The target is an anti-sigma factor antagonist from Acidobacteriota, possibly a single domain of the full protein.

Target sequence: MLEIQTRRVEPDIVVLEIAGKITLGRESKELEWATENLVREQQKKIIFDLTGVTRIDSTGVGIIVMSAAQVKNSGGELRVAGAMGHVEQVLRLSSVDKLVALHPSATAAATGF

Starting minibinder sequence: MKEKFKKIIKKLADLLEEKGYDAEEVEEEGEEIVEKFSDKEMKEFFNWLFENVAGYSSFDISEEDARGVAMSVLRALISRMYWELEEDDDDDDD

Structure prediction before any mutation:
Amino acid sequence: MLEIQTRRVEPDIVVLEIAGKITLGRESKELEWATENLVREQQKKIIFDLTGVTRIDSTGVGIIVMSAAQVKNSGGELRVAGAMGHVEQVLRLSSVDKLVALHPSATAAATGF
Amino acid sequence: MKEKFKKIIKKLADLLEEKGYDAEEVEEEGEEIVEKFSDKEMKEFFNWLFENVAGYSSFDISEEDARGVAMSVLRALISRMYWELEEDDDDDDD
Repeated sequence: MLEIQTRRVEPDIVVLEIAGKITLGRESKELEWATENLVREQQKKIIFDLTGVTRIDSTGVGIIVMSAAQVKNSGGELRVAGAMGHVEQVLRLSSVDKLVALHPSATAAATGF
Repeated sequence: MKEKFKKIIKKLADLLEEKGYDAEEVEEEGEEIVEKFSDKEMKEFFNWLFENVAGYSSFDISEEDARGVAMSVLRALISRMYWELEEDDDDDDD
């Protein structure tokens, strides 16, 4: 399953702590909704913390890209943190690392943000 | 306006509405249609998908990198279309 928790890093960074699987179906929809809500709230600095993500498929990669575009369209920036192993490999093979900054941790992604 | 991109998306949306197709089958159909695109056409399709289907500004991406990302974005858009059909059209209680 997918769990999403929101954590704030002052003054204006929002971290979505994502755990479980980002795959086709309801999980993908929940992540899109969470991002839409943050954009509606005018959040400009968003980190997807993928440390707890165990599996991602091509649909999940697409969701991350679309979320990054949505945030960029609102004038913000989305960064990805904590992608490891299979998840990191999938993101890099799909060239997502060319569109979205990949960081080893949410702390690293927040630095200089 | 890219008429062929619009026709592709309409075909995939129609397939999602047909009995016997699920989201993954429609995605495979879409991939088969677009896999023959040149890298230039794939980048054009990528930009078109964002501007005309997703509703967001696209990214500045090289033709070399666009193919893999475009496939993932197409899959995500098909998933979105599938869930919109399940959420709205199959449930008249809303």

All structures and binding effects described here are computed, so however plausible they look, none has been measured.

## Variant 1: D91->E

The first substitution is D91->E in the binder, and the predicted verdict is neutral. Position 91 lies in the acidic end of helix 4, where neither aspartate nor glutamate makes a lasting contact with the target. The substitution keeps the charge and adds one methylene, which gives the interface little to respond to. The starting design remains the running best.

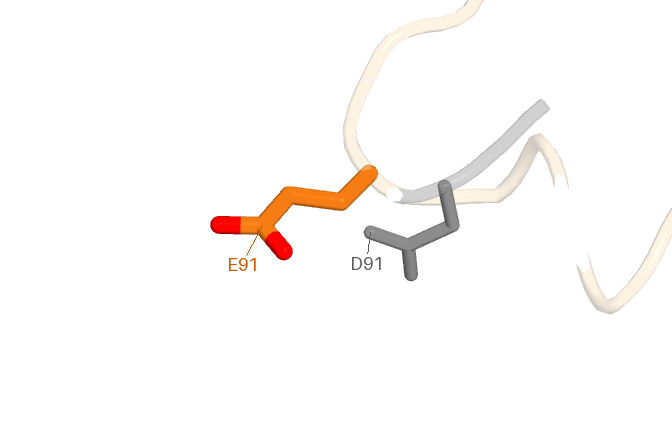
D91->E, with the old binder overlaid on the new pose and no target residue near enough to draw; close-ups show the old side chain in gray, the new one in orange and target residues in blue. In every panel, a dashed line is a polar contact in that particular model; the text follows the consensus of the predictions, so the two can differ.

## Variant 2: L77->R

If L77->R is introduced into the binder, binding is predicted to weaken. L77, on helix 4, rests against target M66, a good match between two nonpolar side chains. Arginine finds no stable partner on the target, and binder Y56 also loses its contact with target A69.

The likely problem is that a long, charged side chain needs water or polar partners, and a methionine surface offers neither. Leucine stays.

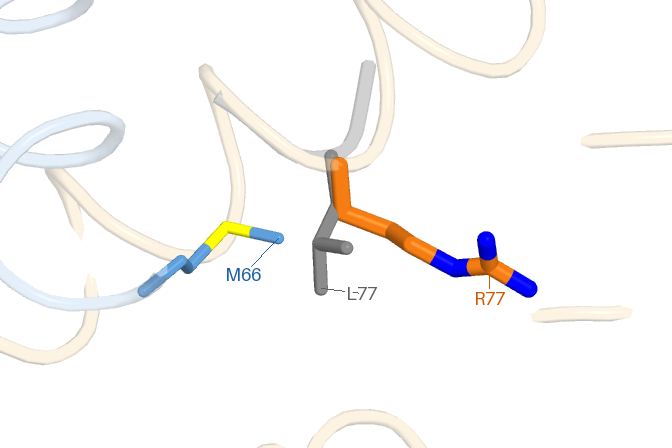
L77->R, shown with target M66.

## Variant 3: F50->L, W83->F and E87->D

With F50->L, W83->F and E87->D together, the binder is predicted to bind more strongly than the running best. On helix 3, F50 covers target V65, M66 and A69, while the smaller leucine reaches only A69 in this model. On helix 4, W83 lies against target G25, R26 and K29, and phenylalanine keeps G25 and K29. One turn along, E87 forms a salt bridge with target K29, whereas aspartate pairs with both R26 and K29.

Elsewhere, binder F46 now settles against target V65 and L99, and binder S57 gains a backbone-to-backbone hydrogen bond with target A69. Trimming position 50 may let F46 approach the hydrophobic surface, and the extra charge pair may help, but this variant cannot separate the contributions. All three substitutions are carried forward.

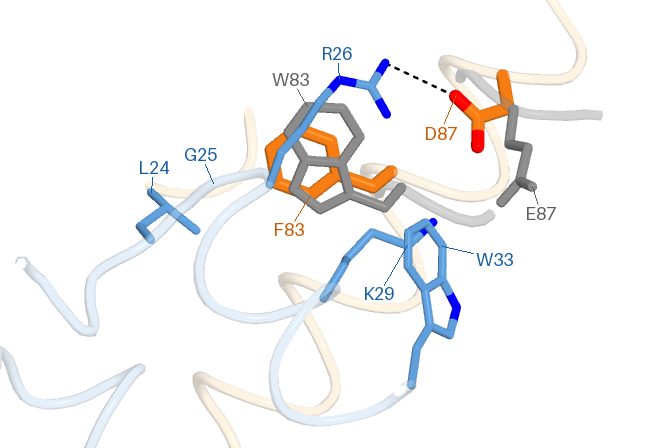
W83->F and E87->D, shown with target L24, G25, R26, K29 and W33.

## Variant 4: F46->Y and R80->W

For the variant carrying F46->Y and R80->W, the modelled interface binds far worse. F46 on helix 3 sits against target V65 and L99, and tyrosine only grazes them. On helix 4, R80 gives up its salt bridge with target E32, and the tryptophan lies against target M66 instead. Binder S57 rearranges its hydrogen bonds, and binder S72 loses one to the backbone of target S58.

Either a hydroxyl on a hydrophobic contact or the loss of a charge pair could be costly, and the new tryptophan contact evidently does not compensate. Neither substitution is kept.

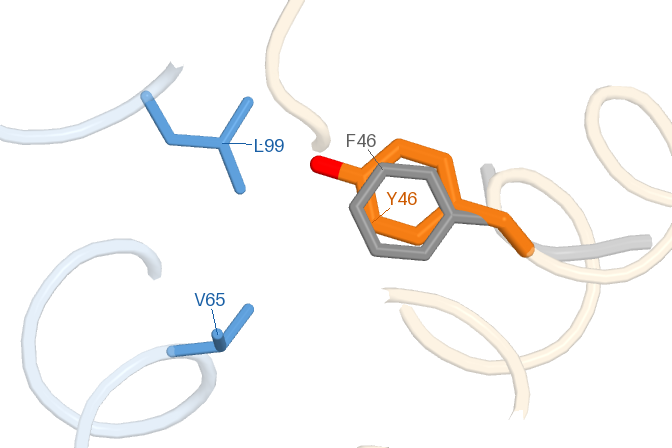
F46->Y, shown with target V65 and L99.

## Variant 5: F59->V

Next is F59->V, and the verdict is a large predicted loss. F59 sits in the binder loop between helices 3 and 4, where its ring spans target A68, A69, K72 and L99. Valine retains only A69 and L99. Binder F46 also loses target L99, and binder S57 no longer lies against target K72.

New hydrogen bonds from binder Y56 to target Q70 and from the S57 backbone to target N73 do not rescue the variant. Valine is hydrophobic too, so the inference is that this site needs the reach and broad face of the ring. F59 stays.

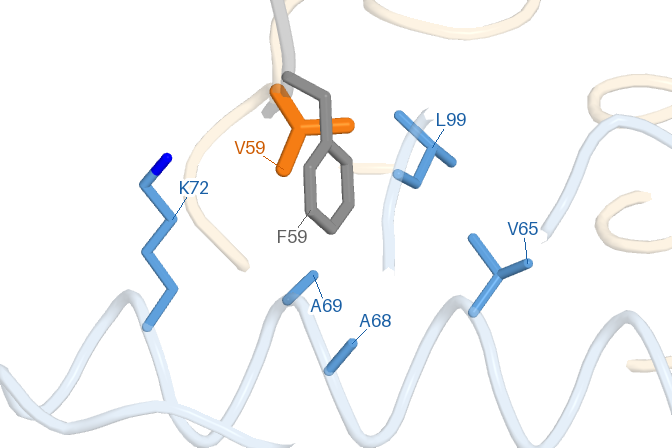
F59->V, shown with target V65, A68, A69, K72 and L99.

## Variant 6: D65->E

If the binder takes D65->E, predicted binding stays about the same. D65, early in helix 4, touches target S95 and K98, while glutamate touches only K98. Both keep a negative charge near that lysine, which may be why the extra length matters so little. The running best is unchanged.

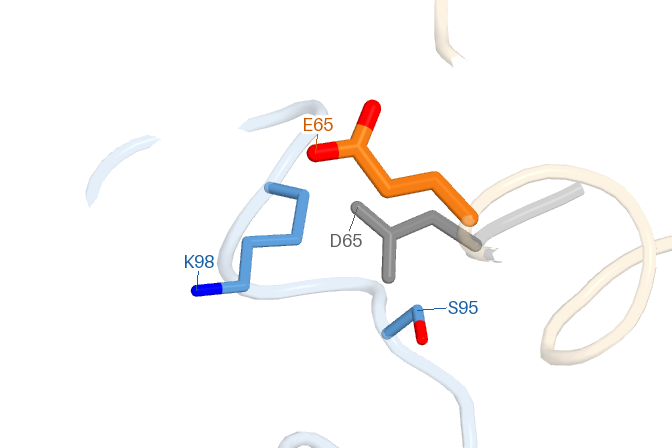
D65->E, shown with target S95 and K98.

## Variant 7: F83->E

With F83->E, the binder is expected to bind about as strongly as the running best. The phenylalanine on helix 4 contacts target G25 and K29, and glutamate keeps only G25. Binder A23 also loses its contact with target L24.

Replacing a ring with a charge is a drastic chemical change, so this position probably contributes little through hydrophobic packing. The nearby target R26 and K29 may make an acid tolerable, although no salt bridge from E83 appears. F83 is retained.

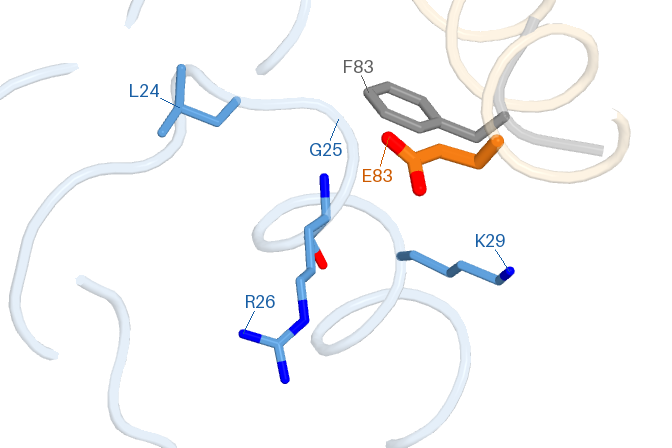
F83->E, shown with target L24, G25, R26 and K29.

## Variant 8: E24->L

For the E24->L variant, the interface is predicted to bind no differently. Binder position 24, on helix 2, touches the target's own L24 as either glutamate or leucine. Two leucines look like a natural pair, but the substitution reaches no new target residue, and neighboring binder A23 loses its contact with that same target leucine. One contact may simply be displacing another. E24 stays.

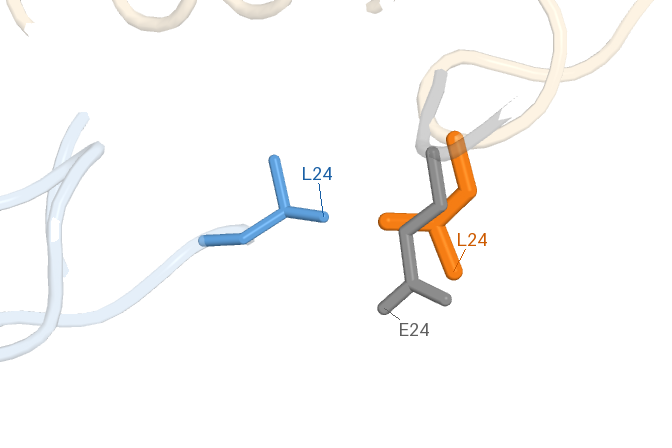
Binder E24->L, shown with target L24.

## Variant 9: S72->A

The substitution here is S72->A, and the verdict is a predicted gain. Binder S72, on helix 4, hydrogen-bonds to both the side chain and the backbone of target S58 and lies against target V61. Alanine gives up those bonds and keeps V61.

Other contacts shift as well. Binder I61 reaches target K98, binder D65 trades packing against target S95 for a backbone hydrogen bond, and the backbone of binder S57 bonds to target N73 instead of A69. The contact between binder A23 and target L24 is lost.

An interface hydrogen bond has to repay the cost of stripping water from its partners, and the serine's may not have done so. Alanine also favors a helix and suits a valine neighbor. A72 joins the running best.

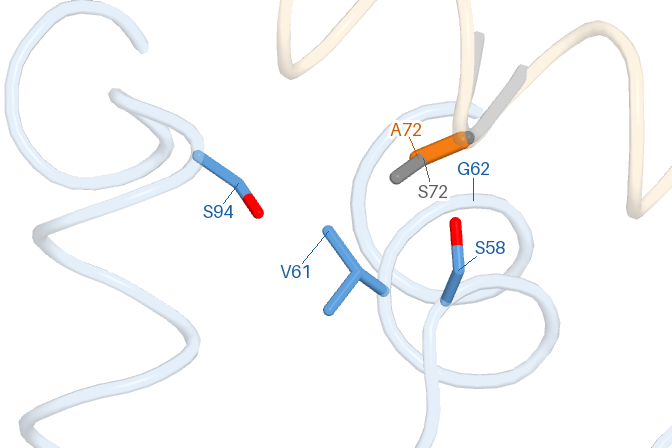
S72->A, shown with target S58, V61, G62 and S94.

## Variant 10: V53->P

If V53->P is introduced, binding is predicted to weaken sharply. Neither residue holds a contact with the target, but position 53 belongs to helix 3, just ahead of the binding loop. With proline there, binder Y56 loses target M66 and Q70, and binder S57 loses its packing against target K72. Binder D65 gains contact with target S95 and a salt bridge to K98, which is not enough.

Proline lacks a backbone NH and restricts backbone angles, so it probably distorts the end of the helix and misplaces the loop. A residue can matter without touching the target, and V53 is kept.

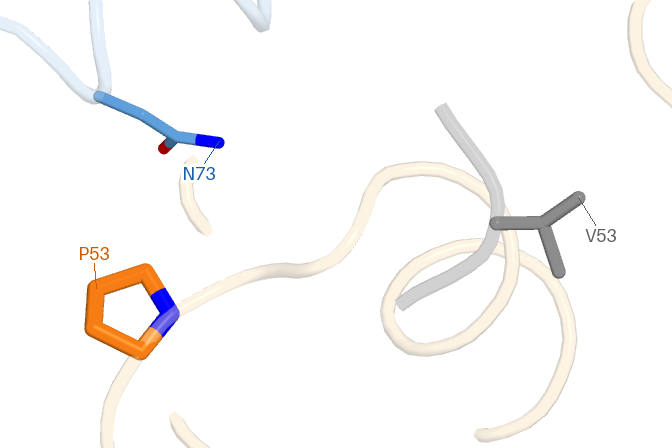
V53->P, with the old binder overlaid on the new pose and target N73 drawn.

## Variant 11: F46->Y

With F46->Y alone, the binder is predicted to bind much more weakly than the running best. As in variant 4, tyrosine only skims target V65 and L99, where phenylalanine makes steady contact. Binder I61 loses target K98, binder S57 loses a hydrogen bond to the backbone of target N73, and binder D65 reverts from a backbone hydrogen bond with target S95 to simple packing.

The only chemical difference is a hydroxyl, which presumably finds neither room nor a partner among these aliphatic side chains. This substitution could by itself account for variant 4, so the effect of R80->W remains unknown. F46 stays.

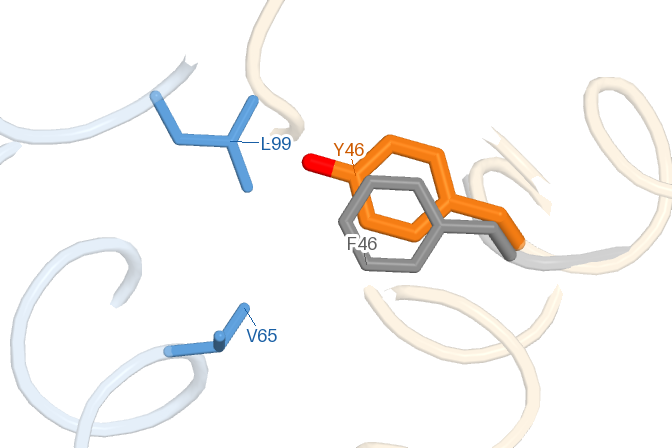
F46->Y, shown with target V65 and L99.

## Variant 12: D60->K

For the D60->K variant, the modelled interface binds about as well as before. D60 lies in the binder loop between F59 and I61 and makes no persistent target contact, while lysine just brushes target L99. Binder I61 loses target K98, and binder V69 loses target V65. Tolerance of a charge reversal suggests that this side chain mostly faces solvent, despite its neighbors' place in the interface. The substitution is not carried forward.

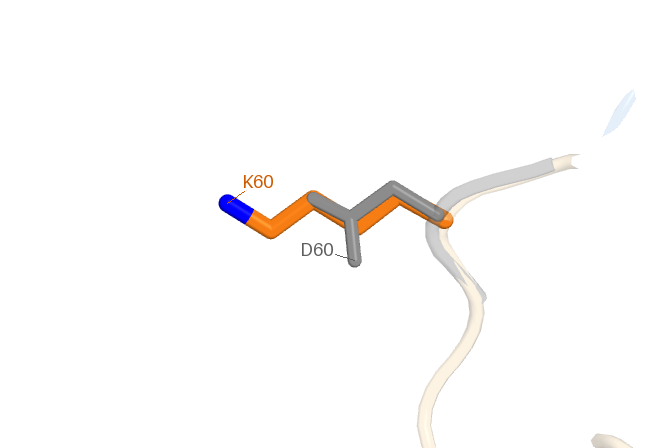
D60->K, with no target residue near enough to draw.

## Variant 13: L50->Y and V73->E

This variant pairs L50->Y with V73->E, and the verdict is a large predicted loss. In the running best, L50 on helix 3 contacts target A69, and V73 on helix 4 lies against target V65 and M66. The variant yields no reliable bound arrangement, so its new contacts cannot be interpreted.

Both substitutions bring polar groups to a hydrophobic surface. Burying a glutamate against valine and methionine looks especially costly, but tyrosine may contribute too, and neither is tested alone. Both are discarded.

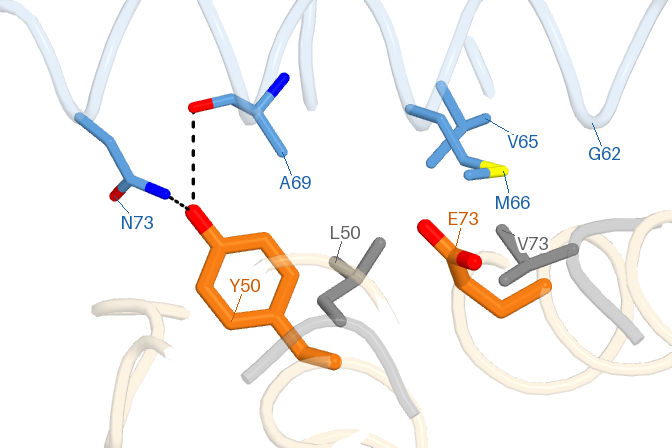
L50->Y and V73->E, shown with target G62, V65, M66, A69 and N73.

## Variant 14: A72->T and V73->T

If A72->T and V73->T are introduced together on helix 4, binding is expected to stay about the same. T72 keeps alanine's contact with target V61 and adds target S58. T73 keeps target M66 but loses target V65.

Threonine is uncharged and close to valine in shape, which may explain why position 73 accepts it here. A gain at one position could also be masking a loss at the other. The running best keeps A72 and V73.

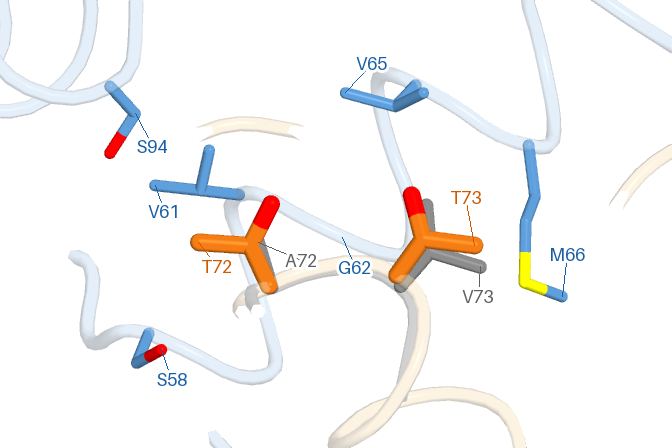
A72->T and V73->T, shown with target S58, V61, G62, V65, M66 and S94.

## Variant 15: F46->I and S57->E

With F46->I and S57->E, the binder is predicted to bind more weakly than the running best. Isoleucine on helix 3 fails to hold the contacts that F46 makes with target V65 and L99. In the loop, S57 lies against target K72 and N73 and is hydrogen-bonded to both the side chain and the backbone of N73. Glutamate still touches N73 and bonds to it through its own backbone, but loses the other bonds and the K72 contact.

Binder I61 also loses target K98, binder V69 loses target V96, and binder D65 only packs against target S95. Isoleucine may be too short and glutamate too long for these sites, though the blame cannot be divided. Neither is kept.

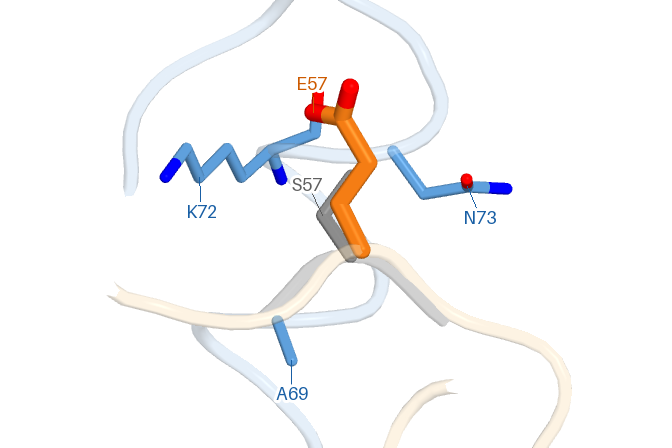
S57->E, shown with target A69, K72 and N73.

## Variant 16: V69->A and R75->K

For the variant with V69->A and R75->K, both on helix 4, the interface is predicted to bind no differently. Binder V69 contacts target V65, V96 and L99, and alanine loses that packing while preserving a backbone-to-backbone hydrogen bond with target S94. Lysine at binder position 75 touches target S58, just as arginine does.

Binder A23 regains target L24, and binder E27 gains a hydrogen bond to target T59, while binder I61 loses target K98 and the S57 backbone loses its bond to target N73. These changes may offset one another, but the contacts do not clearly explain why shrinking the valine costs so little. The running best stands.

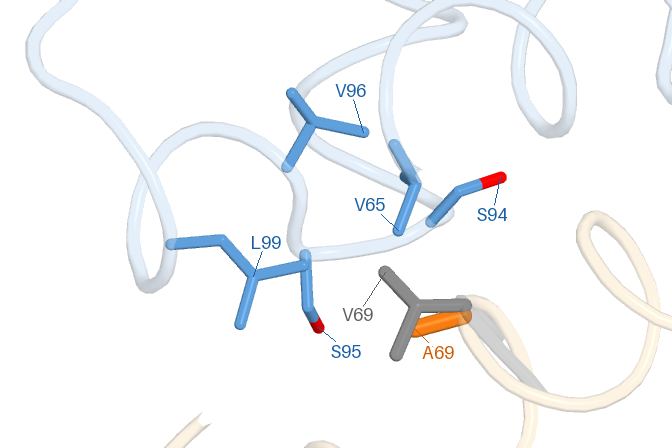
Binder V69->A, shown with target V65, S94, S95, V96 and L99.

## Variant 17: D22->T and E27->Q

Here the substitutions are D22->T and E27->Q, and the verdict is a predicted gain. Position 22, in the loop before binder helix 2, holds no target contact with either side chain. On helix 2, E27 only grazes target L24 and T59, whereas glutamine forms a hydrogen bond with T59. Binder A23 also returns to target L24.

A neutral amide can both donate and accept hydrogen bonds and is cheaper to desolvate than a carboxylate. Removing two negative charges may also ease repulsion in this acidic stretch of the binder. The effects are not separated, and both substitutions are kept.

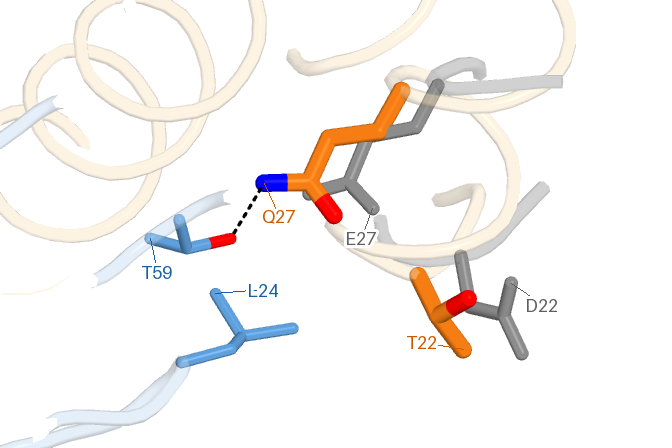
E27->Q and D22->T, shown with target L24 and T59.

## The resulting design

Variant 17 is the overall best, combining D22->T, E27->Q, F50->L, S72->A, W83->F and E87->D. It is predicted to bind far better than the starting design, and its interface is modelled with confidence.

Final sequence: MKEKFKKIIKKLADLLEEKGYTAEEVQEEGEEIVEKFSDKEMKEFFNWLLENVAGYSSFDISEEDARGVAMAVLRALISRMYFELEDDDDDDDD

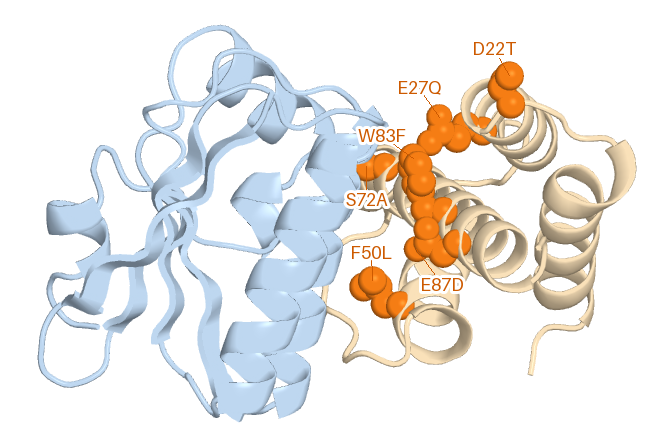
The final complex, with the target in pale blue, the binder in pale orange and side chains that differ from the start as orange spheres.

## What this target wants from a binder

The predictions favor nonpolar coverage of the target surface formed by V65, M66, A68, A69 and L99. The clearest preferences in the binder are phenylalanine at 46, phenylalanine at 59 and leucine at 77, each supported by a single substitution. L50, Y56, V73 and A76 complete that face, and alanine is preferred over serine at 72, beside target V61.

Around this core, the best model has binder S57 hydrogen-bonded to target N73, Q27 to target T59, and salt bridges from R80 to target E32 and from D87 to target K29. These are reasonable to keep, although none is tested in isolation. Binder positions 24, 60, 65, 83 and 91 tolerate the alternatives tried against the running best, as do the paired changes at 69 and 75 and at 72 and 73.

The predictions argue against a hydroxyl on the ring at binder position 46, shrinking 59 to valine, placing a charge against target M66, and putting proline at 53, where the backbone appears to position the binding loop.